Student: What is the starting design, and how does it sit on its target?

The target, a DUF86 domain-containing protein from Pseudomonadota: MNRSDLERLRDAREYVKYAIQDAGGLSAKALAQARQPQHATLFDLVVIGETLNKVSAELKAAAPSLPWKAVTNLRNIIVHSYWLIDLEIVAAVIEKDLDPLLAELTKLIEFVERTGK

The starting nanobody, numbered sequentially along its chain: DVQLVESGGGLVHPGGSLRLSCAASGRTFSLRDMGWFRQAPGKDREFVAAIRGFFPTTYYADSVQGRFTISRDNDKNSVYLQMNSLKPEDTAVYYCAAAKGPRNLRKPEEYAYWGRGTQVTVSS

The two are predicted to dock like this:
């Protein structure tokens, strides 16, 4: 049994909730200009990407609807290009994609809980 | 700092099919929303289709809905436009475009990077 995959999924889901909360309902344009909520949300996105990157290849293959590569690439952009971050892309992900990501992670966690124990 | 190269254009009879490809460079491809636009002689550039990067939701102009399909392959940094049931009014230069941070993917001003275009001609 791979408890670390399930724990990683739960951690990532929690940080998706934090990222949504930290963005504070701001539009992508407004978030690009609000430094404190922007930085808090960027940190949350780094944690999400790092945590999901470490999920096993087997589990990733079983859940192809999740944007595994996109989440990891977003983390890499934030970490390696901090002073050149394309804030419009990041803000668009926050505004449009975090709610679907939360829903997909919840479905996968339920699947793993039913089958991986 | 995205470079885009379209291919797959050509001459086809009405009712025929073509598949356009757009090869993209750059590290942000999997995050970028992508679009296809077209321009016929003497007309403004018009929206054809778009696909979001993170979760790939698709959007279509009314004139192509049900006939055209946009898709992407993030492993190949590529976007595709499958065009079925082609009509003479589909004749145009087709452009691939990459968004800068779009709110309205139907508007060309939301796109920062453009390819050089590929000609599609639908003729009897």

Tutor: All structures and binding changes here are computed predictions rather than laboratory measurements. The nanobody lies against a mostly helical surface. In CDR1, Leu31 rests on the target's Ala70, Leu74 and Ile89, while Arg32 forms a salt bridge with target Asp86. In CDR2, Arg52 pairs with target Asp97, and Phe54 and Phe55 cover a patch around the target's Pro67, Val93 and Leu101.

Student: What does arginine 52 to tyrosine do?

Tutor: It is expected to hurt. Arginine lies along the target's Lys96 and pairs with Asp97, whereas tyrosine finds no lasting contact. Losing the salt bridge probably outweighs relieving the repulsion from Lys96.

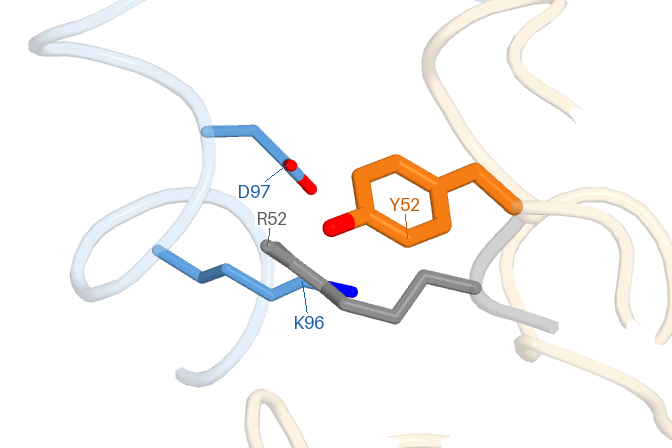
Arginine 52 to tyrosine near target Lys96 and Asp97, with the old side chain gray, the new one orange and target residues blue. Only one of the repeated predictions is pictured each time, with dashes for its possible hydrogen bonds; the text goes by what most predictions agree on, which may be fewer bonds.

Student: And phenylalanine 55 to valine with glycine 101 to tyrosine?

Tutor: That pair is predicted to be very harmful, and the variant cannot be placed reliably. Phe55 spans the target's Pro67, Asp97, Pro100, Leu101 and Glu104, while Gly101 only grazes Glu88. Valine may be too short, but either mutation could be responsible.

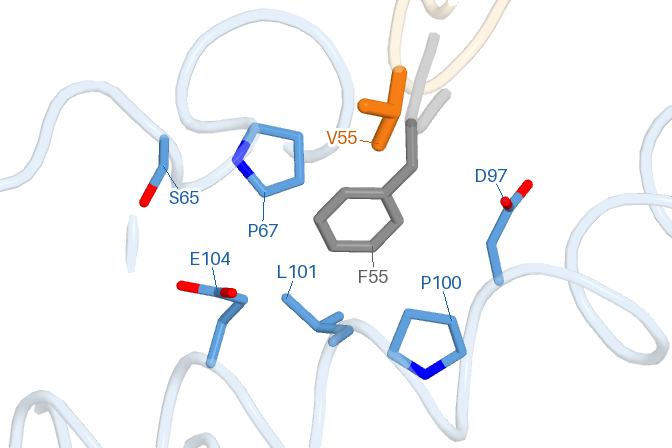
Phenylalanine 55 to valine beside target Pro67, Pro100 and Leu101.

Student: Suppose it is phenylalanine 55 to leucine with glycine 101 to lysine?

Tutor: This is expected to hurt badly, again leaving no dependable binding arrangement. Leucine is hydrophobic but lacks the broad ring, though the lysine's share of the damage is unknown.

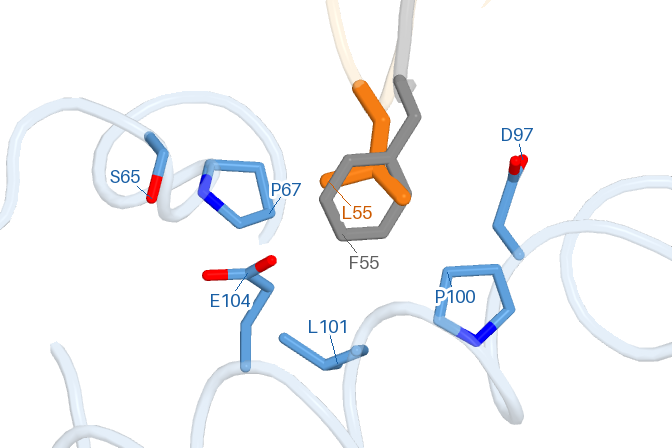
Phenylalanine 55 to leucine beside target Pro67, Asp97 and Leu101.

Student: How about aspartate 33 to valine, phenylalanine 54 to leucine, phenylalanine 55 to valine and glycine 101 to tyrosine?

Tutor: Together they are predicted to be very harmful, with the variant's position uncertain. Asp33 has no stable contact to lose, but Phe54 covers the target's Pro67, Ala70, Val71, Val93 and Asp97. Removing both rings plausibly strips away much of the hydrophobic contact.

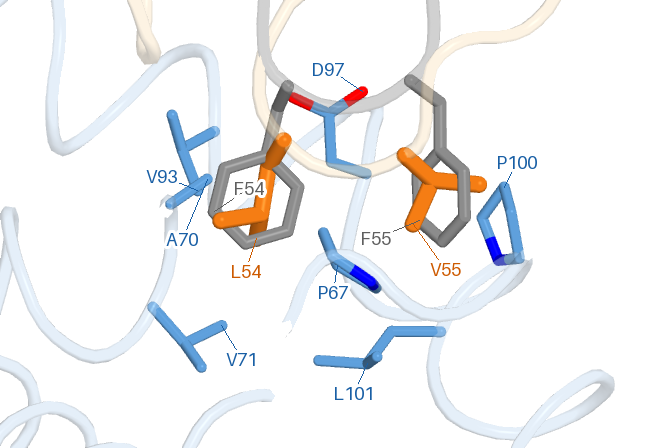
Phenylalanine 54 to leucine and phenylalanine 55 to valine near target Pro67, Val71, Val93 and Leu101.

Student: What about leucine 31 to valine?

Tutor: It is predicted to be harmless, with no clear gain. The shorter side chain gives up the target's Ala70 but keeps Leu74 and Ile89, and the binder's Arg103 picks up a salt bridge to Glu95. The starting design remains the parent.

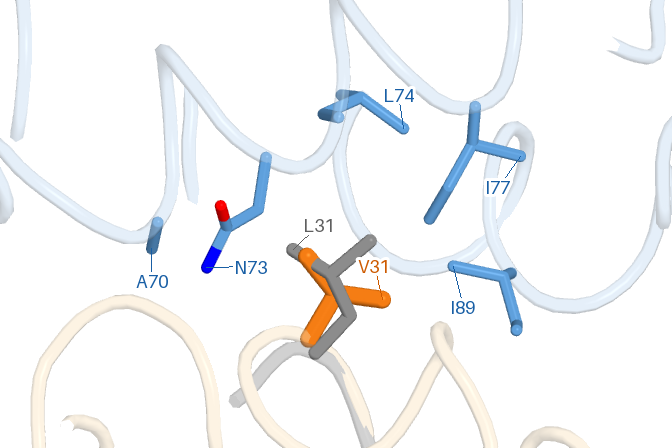
Leucine 31 to valine among target Ala70, Leu74 and Ile89.

Student: And glycine 101 to asparagine with proline 102 to serine?

Tutor: These are expected to help, so this variant becomes the parent. The old CDR3 residues only brush the target. Now Asn101 meets its Ala92 and hydrogen-bonds to Glu95, and Ser102 makes a backbone hydrogen bond with Lys96. The binder's Asp33 and Arg103 gain salt bridges to Lys96 and Glu95, although its framework Asp75 loses one to Lys69. Polar residues seem to suit this charged edge.

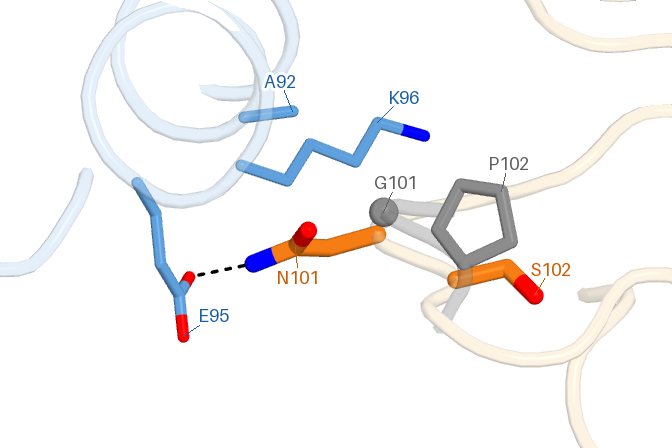
Glycine 101 to asparagine and proline 102 to serine near target Ala92, Glu95 and Lys96, with the old binder laid onto the new pose.

Student: What comes of threonine 28 to glutamine, serine 30 to leucine, glycine 53 to phenylalanine and lysine 100 to threonine?

Tutor: The set is predicted to be helpful, and all four carry forward in the new parent. Where glycine hardly reaches the target's Ala70, Phe53 settles against Ala70, Ile89 and Val93, apparently filling a hydrophobic space. Gln28 trades contact with target Asp86 for a hydrogen bond to the Leu84 backbone. Leu30 and Thr100 touch only lightly, and the binder's Asp33 loses its salt bridge. No single mutation can take the credit.

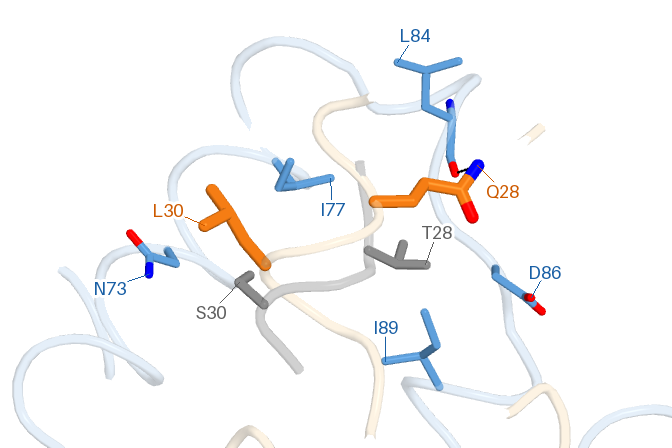
Threonine 28 to glutamine and serine 30 to leucine near target Asn73, Leu84 and Asp86.

Student: What about leucine 31 to aspartate with phenylalanine 55 to asparagine?

Tutor: Expect them to hurt severely; no trustworthy pose emerges. In this parent, Leu31 sits against the target's Leu74, Ile77 and Ile89, and Phe55 against Pro67, Pro100 and Leu101. Charged or polar groups would probably shed water there with little in return.

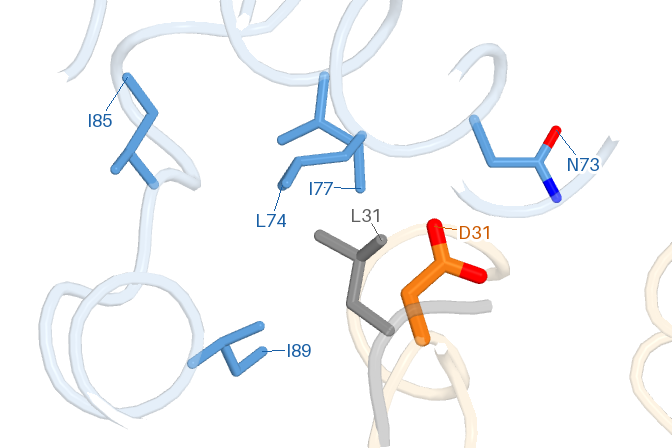
Leucine 31 to aspartate facing target Leu74, Ile77 and Ile89.

Student: And leucine 31 to methionine, arginine 52 to histidine, threonine 100 to methionine and arginine 103 to tyrosine?

Tutor: The combination is predicted to be very harmful. Met31 keeps leucine's partners, and Met100 stays peripheral. However, His52 loses the salt bridge to target Asp97, and Tyr103 replaces the one to Glu95 with a hydrogen bond. The lost charge pairs are plausible causes.

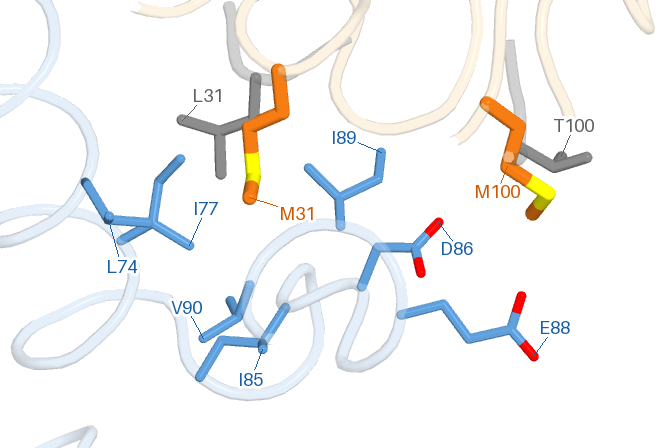
Leucine 31 to methionine and threonine 100 to methionine near target Leu74, Ile77, Glu88 and Ile89.

Student: How do arginine 27 to tyrosine, leucine 30 to isoleucine, arginine 32 to isoleucine and serine 102 to threonine fare?

Tutor: They are expected to hurt. Ile30 gains contact with the target's Asn73 and Ile77, Thr102 keeps the backbone bond to Lys96, and Tyr27 loses only glancing contacts. Ile32, though, gives up both the Asp86 salt bridge and contact with Ile89, which may be the main cost.

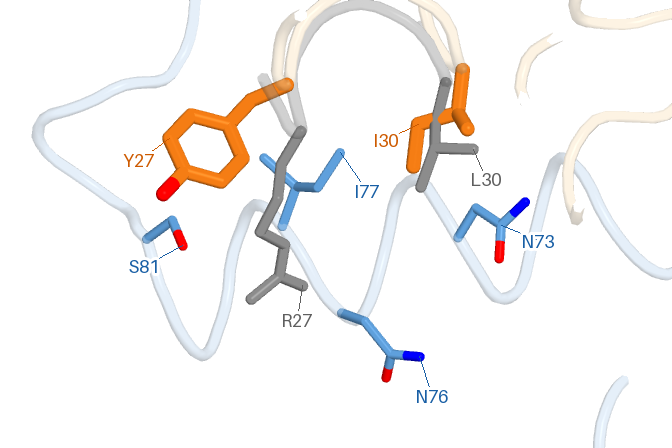
Arginine 27 to tyrosine and leucine 30 to isoleucine near target Asn73, Ile77 and Ser81.

Student: What of arginine 52 to aspartate with phenylalanine 55 to arginine?

Tutor: Considerable harm is predicted. Asp52 loses hold of the target's Lys96 and Asp97, perhaps repelled by the latter. Arg55 only skims Asp97 and Pro100, and the neighbouring Phe54 slips off target Leu101.

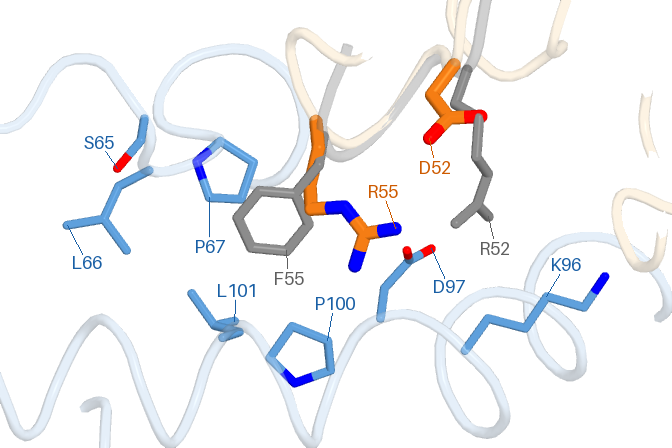
Arginine 52 to aspartate and phenylalanine 55 to arginine near target Pro67, Lys96, Asp97 and Pro100.

Student: And phenylalanine 53 to glycine, phenylalanine 54 to methionine, serine 102 to proline and arginine 103 to glycine?

Tutor: This variant is expected to hurt greatly. Gly53 vacates the target's Ala70, Ile89 and Val93, Met54 keeps most of the ring's contacts except Leu101, and Gly103 loses the Glu95 salt bridge. Pro102 retains the backbone bond to Lys96, so that bond apparently does not require serine.

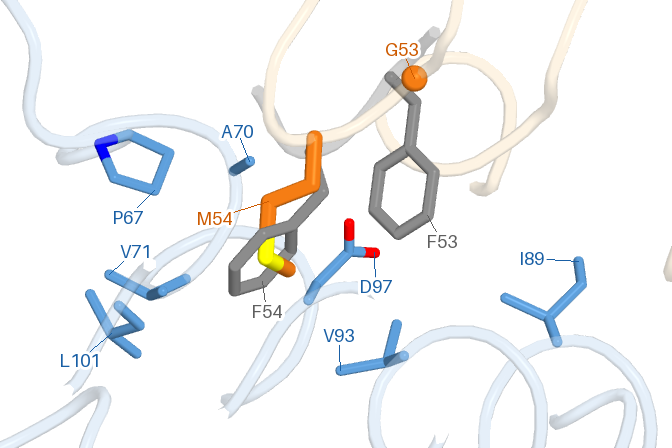
Phenylalanine 53 to glycine and phenylalanine 54 to methionine near target Ala70, Ile89, Val93 and Leu101.

Student: What does phenylalanine 53 to isoleucine do alone?

Tutor: It is predicted to be harmful. Isoleucine just grazes the target's Ala70 and misses Ile89 and Val93, while Phe54 loses target Leu101. This site seems to need the ring's reach as well as its hydrophobicity.

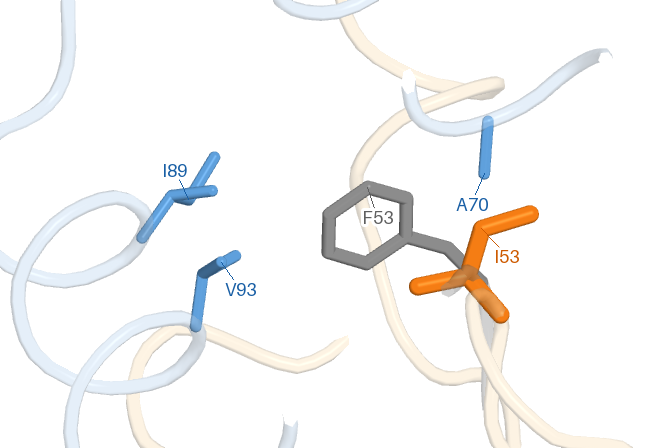
Phenylalanine 53 to isoleucine facing target Ala70, Ile89 and Val93.

Student: And phenylalanine 55 to leucine alone?

Tutor: That is expected to hurt. Leucine keeps the target's Pro67, Asp97 and Pro100 but falls short of Leu101, suggesting that the larger ring covers the patch better.

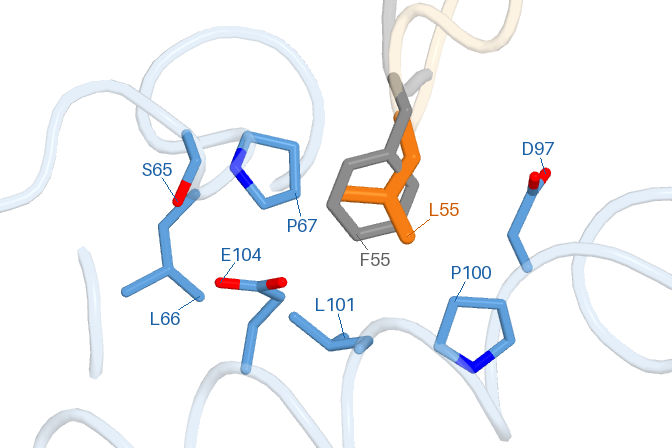
Phenylalanine 55 to leucine beside target Pro67, Pro100 and Leu101.

Student: How about arginine 27 to serine, leucine 30 to serine, arginine 32 to methionine and arginine 103 to tyrosine?

Tutor: Jointly they are predicted to be very harmful. Positions 27 and 30 make faint contacts before and after. Met32 loses the target's Asp86 and Ile89, while Tyr103 lies against Glu95 and Lys96, hydrogen-bonding to the glutamate without a salt bridge. Again, removing arginines from acidic partners may explain it.

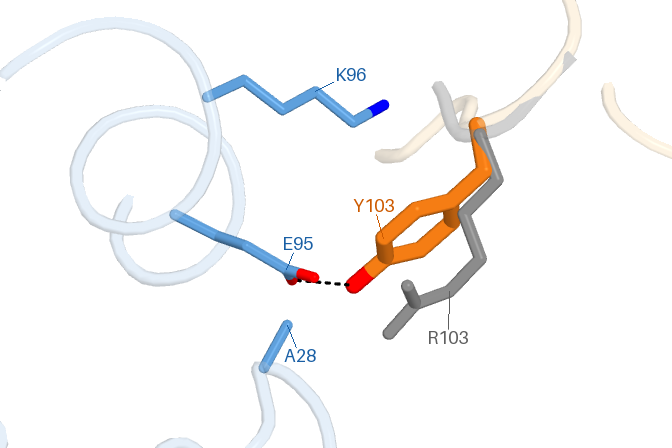
Arginine 103 to tyrosine near target Glu95 and Lys96.

Student: What about phenylalanine 55 to arginine by itself?

Tutor: It is expected to hurt a great deal. Arginine forms salt bridges with the target's Asp97 and Glu104, but abandons Pro67, Pro100 and Leu101. Exposed charge pairs apparently cannot replace that hydrophobic cover.

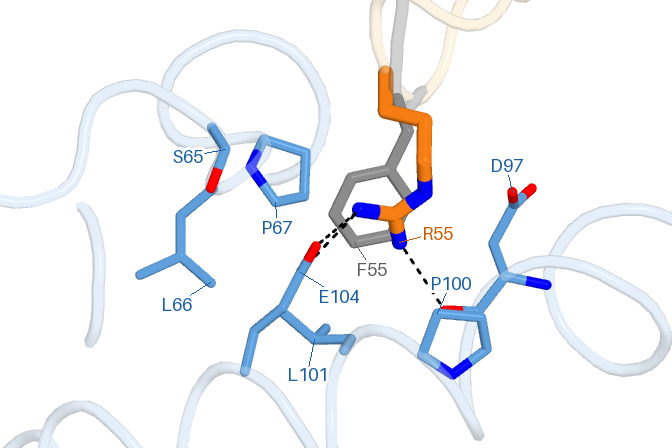
Phenylalanine 55 to arginine near target Pro67, Asp97, Leu101 and Glu104.

Student: And leucine 31 to valine in this parent?

Tutor: Here it is predicted to be helpful, and it is kept. Valine retains the target's Leu74 and Ile77 and exchanges Ile89 for Asn73. The binder's Arg103 switches its salt bridge from Glu95 to Glu88 and loses its backbone bond to Lys96. These contacts do not clearly explain the gain. The same mutation was neutral earlier, so its value seems to depend on its surroundings, perhaps because Phe53 now covers Ile89.

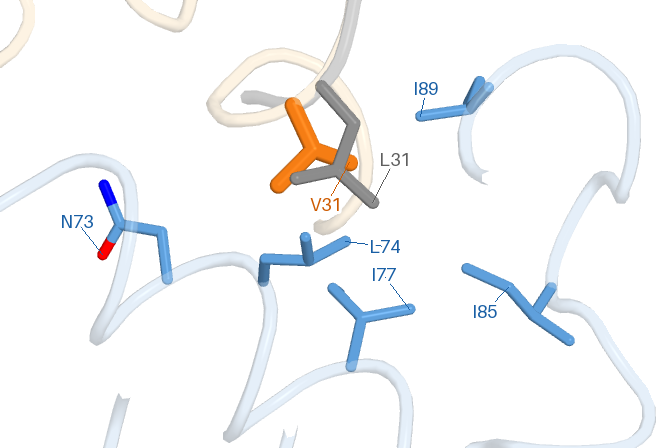
Leucine 31 to valine among target Asn73, Leu74, Ile77 and Ile89.

Student: Which design is best overall?

Tutor: That last variant, which adds Gln28, Leu30, Val31, Phe53, Thr100, Asn101 and Ser102 to the starting design. Its predicted binding is far better, though the modelled interface is only moderately certain.

Its sequence: DVQLVESGGGLVHPGGSLRLSCAASGRQFLVRDMGWFRQAPGKDREFVAAIRFFFPTTYYADSVQGRFTISRDNDKNSVYLQMNSLKPEDTAVYYCAAATNSRNLRKPEEYAYWGRGTQVTVSS

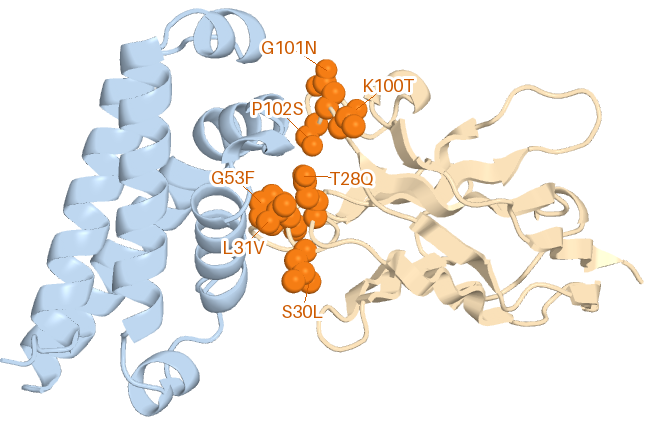
The final complex, with the target pale blue, the binder pale orange and side chains that differ from the start as orange spheres.

Student: So what does this target want from a binder?

Tutor: The predictions favor phenylalanines at binder positions 53, 54 and 55, covering the target's surface from Ala70, Ile89 and Val93 across to Pro67, Pro100 and Leu101. Single mutations support 53 and 55, while 54 only changes in combinations. Position 31 suits a compact hydrophobic side chain against target Leu74 and Ile77.

Around that core, they favor arginines facing the target's acids: 52 with Asp97 and, on less direct evidence, 32 with Asp86 and 103 with Glu88 or Glu95. Small polar residues at 101 and 102 are favored as a pair. They argue against shrinking the rings, putting charge on the hydrophobic patch, or giving up those arginine salt bridges.